Q: The target is a PH domain-containing protein from Pseudomonadota: MSKLRLLQASAAADKAWMIEVRKLFGERDAGMARFHGRATGEPGTHLRELYDCYVKAQDAYDAR

The starting binder is a nanobody: QVQLQESGGGLVQAGGSLRLSCAASGRTDSIAVMGWFRKAPGKEREFVAAIDTRFGIIYYADSVKGRFAFSRDNAKNTVYLQMNSLKPEDTAVYYCVATRRPGRPSYDEESYPYWGQGTQVTVSS

Computed backbone of the complex, before any changes:
């Protein structure tokens, strides 16, 4: 997979994760949730699934 | 890979000011958080300030809030720490830090795989 396609996949995963963070914590508190490490989500939750997807996409981009 | 280079440290009298700079190079477009930690003799490393690049929100340790001002120049991938009203307790080596992976608490030193060499700030009484 090309570097550009990996970057696009990482950006899409990042966007999906941030939508869920904003949904769960609210627009005002999303940044604070990230600061405290709460944006990674509890195991088994949709938030954790999206965070894990983002990490995997970024790792693939970084390895290319 | 992110490389960080600090500058601006030095010796200053209590009540004085210094401005630290940290230039980032490498994969700067993927930096999620940039910040500053400090290490005083006989103390553990202490969180000073950080910026979450996604939200643009800046966080400060209580001990420096109101005296230090963090800013970022996106065009130069550089962050600054303006340190005013300096106290002898602010004497430390100041480290620029960065991570490409948000998730862990920003005030934990283990959140940051990238560290500069440090710049010494000495505040005399």
């Amino acid at each position: 997979m090309s570097k550009l396609r990996l970057l696009q996949a990482s950006a899409a995963a990042d966007k999906a994760w941030m939508i869920e963070v904003r949904k769960l914590f609210g627009e005002r508190d999303a940044g604070m949730a990230r600061f405290h490490g709460r944006a990674t989500g509890e195991p088994g939750t949709h938030l954790r699934e999206l965070y894990d997807c983002y990490v995997k996409a970024q790792d693939a981009y970084d390895a290319r | 890979q992110v490389q960080l280079q600090e500058s601006g440290g030095g010796l200053v009298q209590a009540g004085g000011s210094l401005r630290l700079s940290c230039a980032a190079s490498g994969r700067t477009d993927s930096i999620a958080v940039m910040g500053w930690f400090r290490k005083a003799p006989g103390k553990e490393r202490e969180f000073v300030a950080a910026i979450d690049t996604r939200f643009g929100i800046i966080y400060y340790a209580d001990s420096v809030k109101g005296r230090f001002a963090f800013s970022r120049d996106n065009a130069k991938n550089t962050v600054y720490l303006q340190m005013n009203s300096l106290k002898p307790e602010d004497t430390a080596v100041y480290y620029c830090v960065a991570t490409r992976r948000p998730g862990r608490p920003s005030y934990d030193e283990e959140s940051y795989p990238y560290w500069g060499q440090g710049t010494q700030v000495t505040v005399s009484s």

Where do they meet?

A: On a mostly helical surface. Binder CDR2 lies against target D14, M18 and G31 to F35, while CDR3 reaches target W17, R34 to G37 and the helix from Y51 to D62. CDR1 also meets target D62. Numbering runs sequentially along each chain, without an antibody scheme. All structures and outcomes here are computed, so experiments might show something different.

Q: Call the best design so far the reference, with each mutant built on it. What does the replacement P102->S do?

A: It is expected to give a stronger binder, which becomes the reference. This CDR3 serine keeps proline's contact with target W17 and R34, and its backbone hydrogen bond moves from target Y51 to Y54. A new hydrogen bond to target R34 may explain the gain.

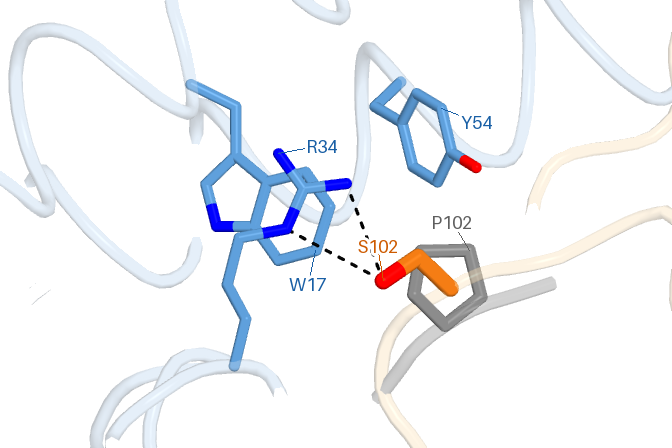
P102->S beside target W17, R34 and Y54, with the old side chain gray, the new one orange and target residues blue. Throughout, dashed lines are the polar contacts of just the one model drawn; a bond that most other predictions lack is treated as absent in the text.

Q: And A32->F with P105->Y?

A: This mutant is expected to be a weaker binder. In CDR1, F32 reaches target R34, where alanine only grazed target Y54. In CDR3, Y105 keeps target H36 but loses G37, a spot that may suit compact proline better. Either replacement could be responsible.

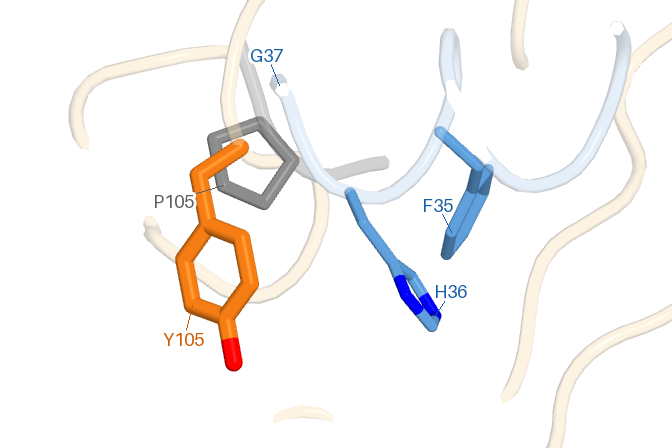
P105->Y beside target F35, H36 and G37.

Q: What about R104->E?

A: A weaker binder is expected. Both side chains at this CDR3 position only skim target R34, F35 and G37, so the contacts do not explain the cost of reversing the charge.

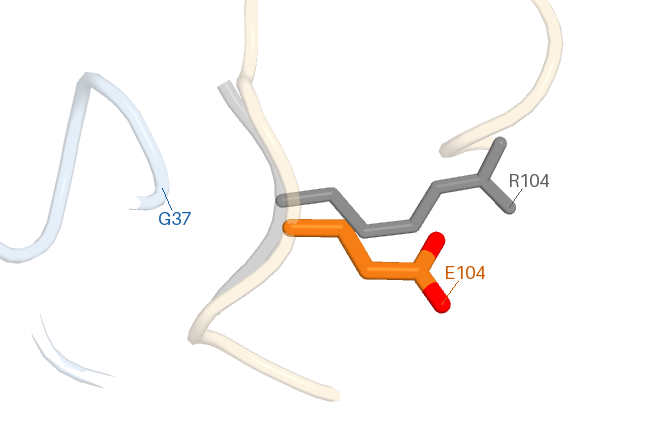
R104->E near target G37.

Q: How does D52->Q fare?

A: It is expected to be a far weaker binder, with no reliable placement on the target. In the reference, CDR2's D52 forms a salt bridge with target R34. Neutral glutamine cannot supply that pairing, which is the likely cause.

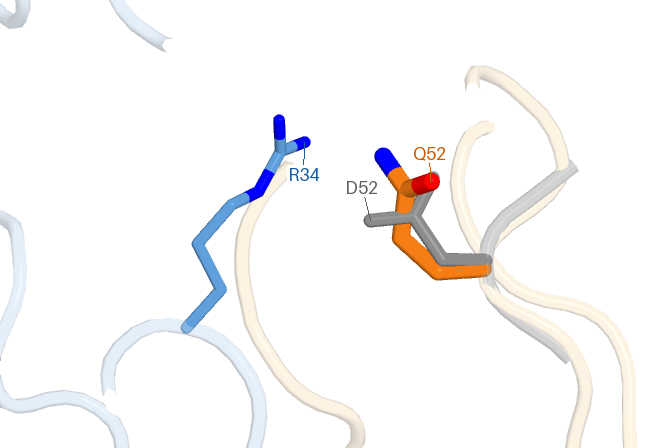
D52->Q laid onto the reference pose, with target R34.

Q: What of S102->T with S106->K?

A: The pair is expected to make a much weaker binder, and its pose is uncertain. In the reference, S102 nestles against target W17 and R34, and S106, also in CDR3, pairs backbone to backbone with target F35. Added branching or charge might disturb this fit.

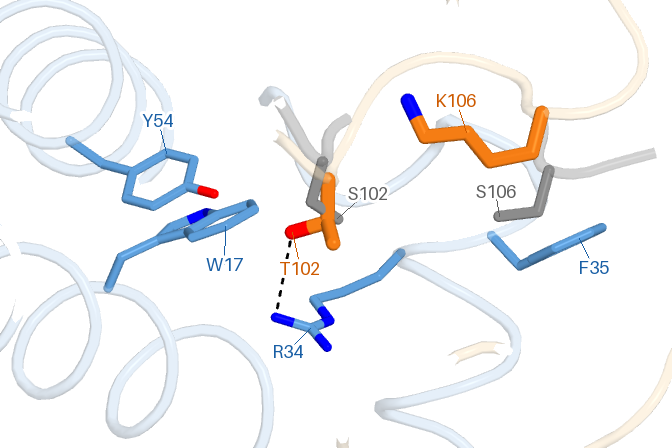
S102->T and S106->K with target W17, R34, F35 and Y54.

Q: And S30->H, R100->Q and G103->I together?

A: Again a far weaker binder is expected, without a dependable pose. Reference S30 in CDR1 touches target Q58 and Y61. In CDR3, R100 forms a salt bridge with target D62, and G103 brushes target W17 and Y51. Losing the charge or crowding the glycine's place could each hurt.

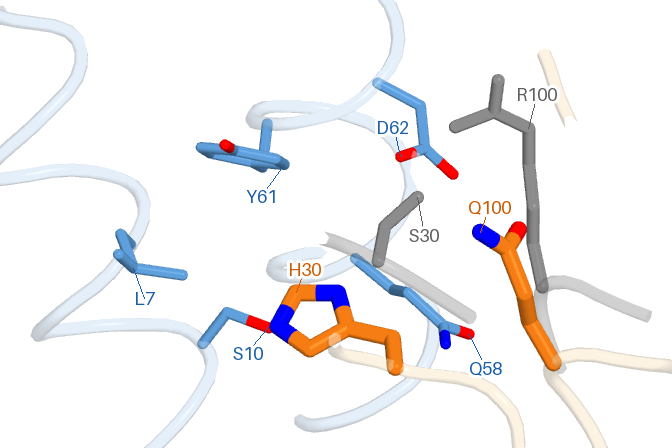
S30->H and R100->Q with target L7, Q58, Y61 and D62.

Q: What does Y59->K do?

A: It is expected to yield a weaker binder. The CDR2 tyrosine rests on target M32 and F35 and hydrogen bonds to the backbone of target G31. Lysine keeps only the F35 contact, suggesting that a ring covers this nonpolar patch better.

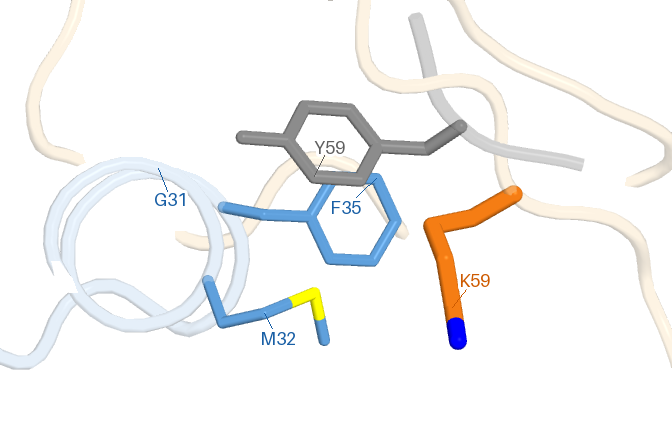
Y59->K beside target G31, M32 and F35.

Q: How about F55->D with R100->Y?

A: This is expected to be a much weaker binder, and it cannot be placed with confidence. Reference F55 in CDR2 lies against target M18, R22 and R34, whose long side chains a small acid would probably cover poorly. Tyrosine also cannot replace R100's salt bridge to target D62.

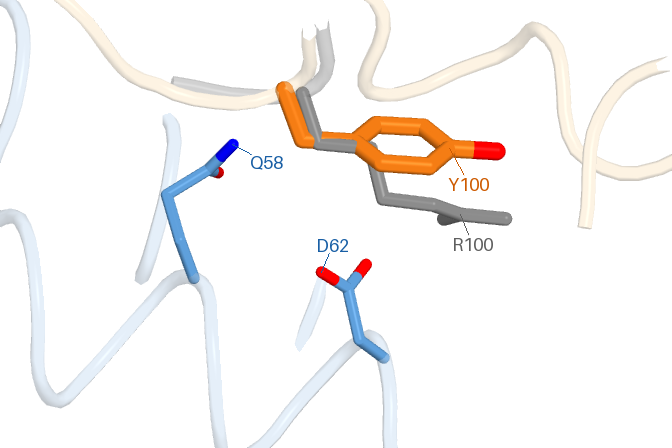
R100->Y laid onto the reference pose, with target Q58 and D62.

Q: And R27->N, S30->K and I57->L?

A: The trio is expected to make a weaker binder. In CDR1, R27 hydrogen bonds to the target backbone at Y61, D62 and R64, whereas the shorter asparagine holds no lasting contact. K30 gains target L7 but loses its backbone bond to target Q58. In CDR2, L57 meets target G31 and M32 more fully than isoleucine does. The losses apparently outweigh the added packing.

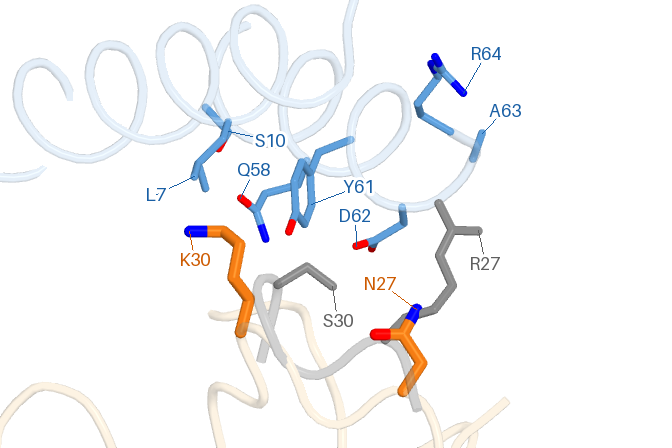
S30->K and R27->N with target L7, Q58, Y61, D62 and R64.

Q: What happens with D29->I and S30->H?

A: It is expected to be about as strong a binder, so the reference stays. Both new CDR1 side chains lean on target L7, while hydrogen bonds from these positions to target Y61 and Q58 disappear, perhaps an even trade.

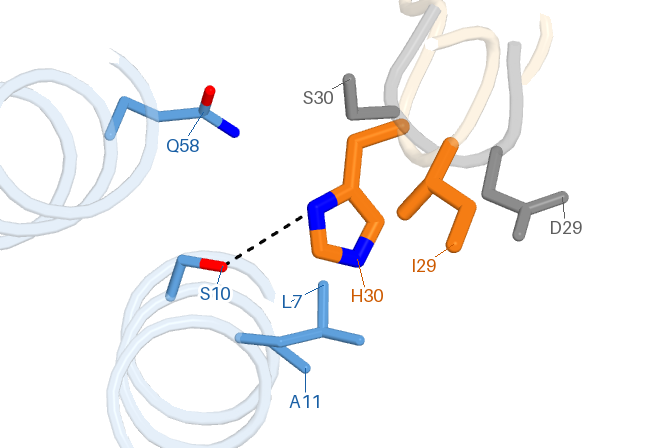
S30->H and D29->I with target L7, S10, A11 and Q58, the old binder laid onto the new pose.

Q: And F55->Y with I57->T?

A: This mutant is expected to be a stronger binder and becomes the reference. Y55 keeps a ring against target M18 and R34, gives up target R22, and gains a hydrogen bond to target D14. T57 makes no stable contact, where isoleucine grazed target G31. The new bond may help, but neither replacement is isolated.

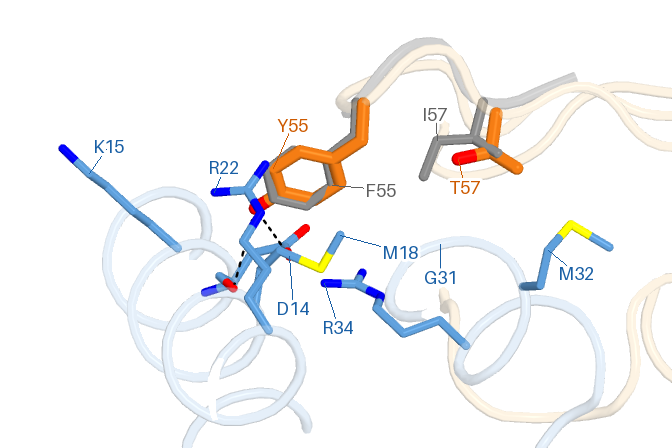
F55->Y and I57->T with target D14, M18, R22, G31 and R34.

Q: What about Y59->D, R101->T and Y107->D?

A: A far weaker binder is expected, with no trustworthy pose. The reference tyrosines cover target M32, F35 and H36, while CDR3's R101 touches target V55 and forms a salt bridge with target D59. Shorter side chains probably forfeit both the aromatic packing and the charge pairing.

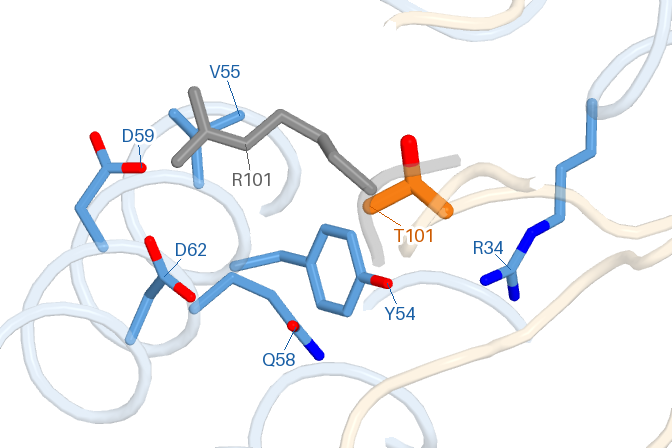
R101->T with target Y54, V55, Q58 and D59.

Q: How do D29->M, A50->Y and Y55->K fare?

A: They are expected to produce a much weaker binder, whose placement is unclear. Reference D29 hydrogen bonds to target Y61, A50 in CDR2 sits at the edge of target F35, and Y55 covers target D14, M18 and R34. A lost bond, added bulk or the missing ring could each contribute.

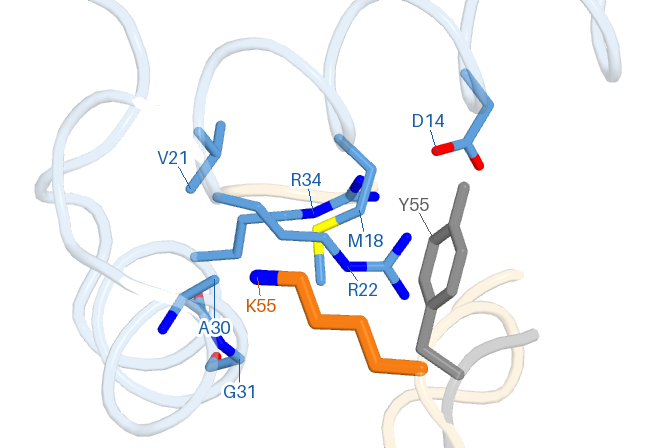
Y55->K laid onto the reference pose, with target D14, M18 and R34.

Q: What does S102->A do?

A: An about equally strong binder is expected, and the reference is unchanged. Alanine keeps serine's contact with target W17 and Y54 and the backbone bond to Y54, adding one to target Y51. The hydroxyl seems dispensable here, so the earlier gain may owe something to removing proline.

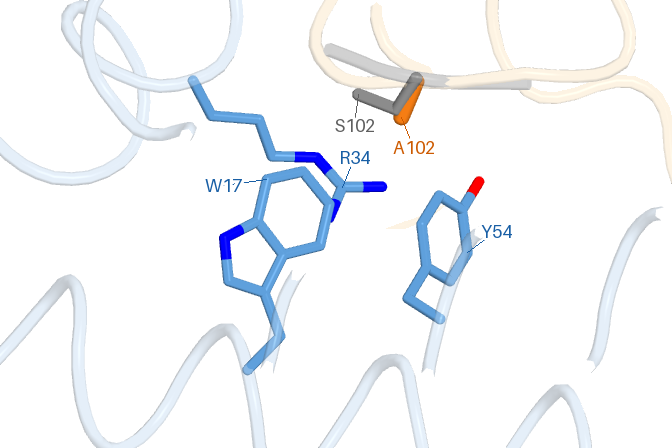
S102->A beside target W17, R34 and Y54.

Q: And S102->A combined with R104->E and S106->V?

A: The combination is expected to be a stronger binder and takes over as the reference. A102 stays against target W17 and Y54, E104 remains peripheral, and V106 keeps serine's packing and backbone bond with target F35. Binder D52 and T57 now also touch that ring. Valine may suit it better, but is never tried alone. Singly, S102->A is neutral and R104->E is unfavorable on an earlier reference, so context may matter.

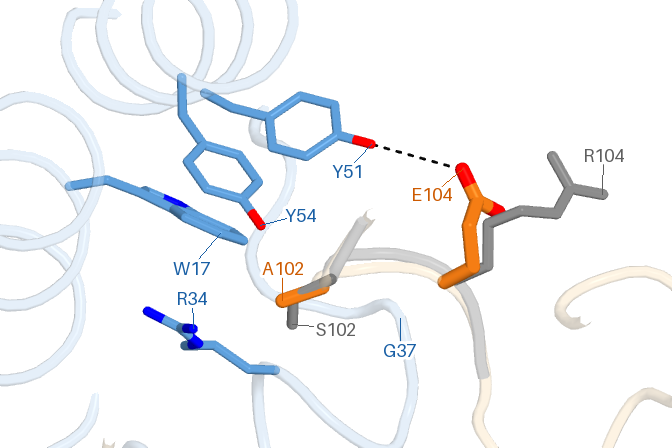
S102->A and R104->E with target W17, R34, G37, Y51 and Y54.

Q: What about D52->Y?

A: It is expected to be a far weaker binder. Tyrosine still touches target R34 but loses aspartate's salt bridge and its contact with target F35. Together with the glutamine mutant, this suggests a need for a small acid here.

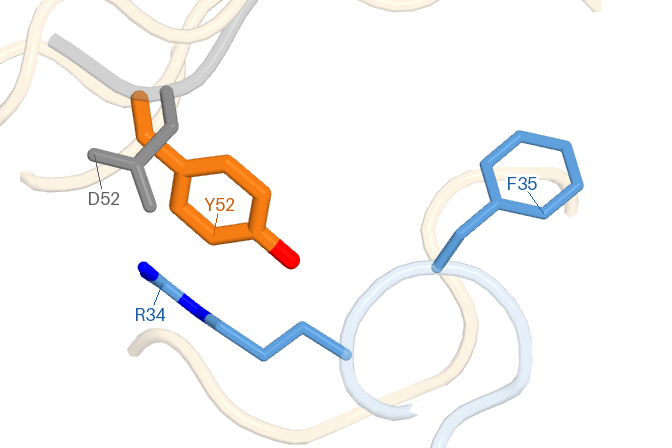
D52->Y beside target R34 and F35.

Q: And Y55->F, T57->D and D108->L?

A: A stronger binder is expected, and all three replacements are kept. F55 loses the hydrogen bond to target D14 but still lies against target D14, M18 and R34, and both it and binder R54 gain target K15. D57 touches target G31 and F35, as threonine does in the reference. Position 108 in CDR3 has no persistent contact either way. These small shifts do not single out a cause.

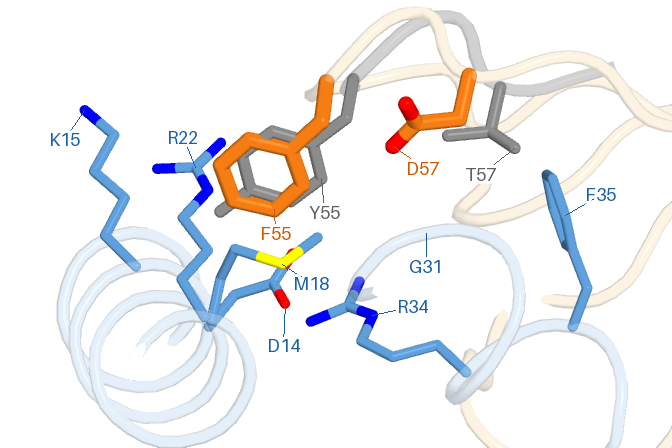
Y55->F and T57->D with target D14, K15, M18, G31, R34 and F35.

Q: Which design comes out best overall?

A: That last mutant, which is expected to be a far stronger binder than the start. It carries I57->D, P102->A, R104->E, S106->V and D108->L: QVQLQESGGGLVQAGGSLRLSCAASGRTDSIAVMGWFRKAPGKEREFVAAIDTRFGDIYYADSVKGRFAFSRDNAKNTVYLQMNSLKPEDTAVYYCVATRRAGEPVYLEESYPYWGQGTQVTVSS

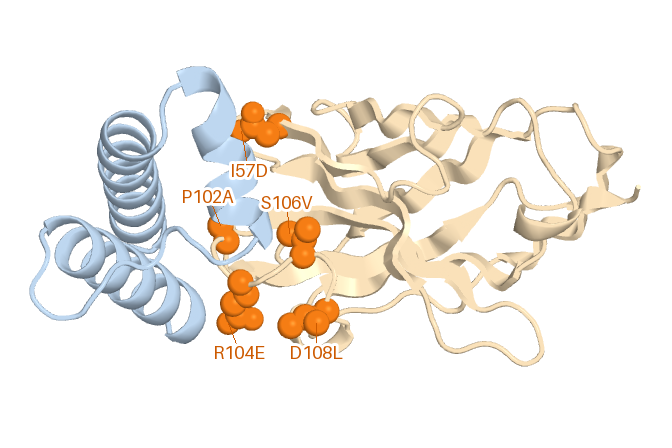
The final complex, with the target pale blue, the binder pale orange and side chains that differ from the start as orange spheres.

Q: What does this target want from a binder?

A: The predictions favor matched charges, most clearly binder D52 against target R34. The best design also keeps R54, R100 and R101 paired with target D14, D62 and D59, respectively, and R27 on the target backbone, though none of these arginines is replaced alone.

They also favor rings: binder F55 or Y55 over target M18, and binder Y59 and Y107 along target M32, F35 and H36. Serine or alanine suits binder position 102 beside target W17 and Y54, and valine at 106 preserves the backbone pairing with target F35.

The changes to avoid are neutral replacements of binder D52 and charged side chains in place of those rings, with the firmest evidence at binder positions 52 and 59, where single replacements isolate the effect.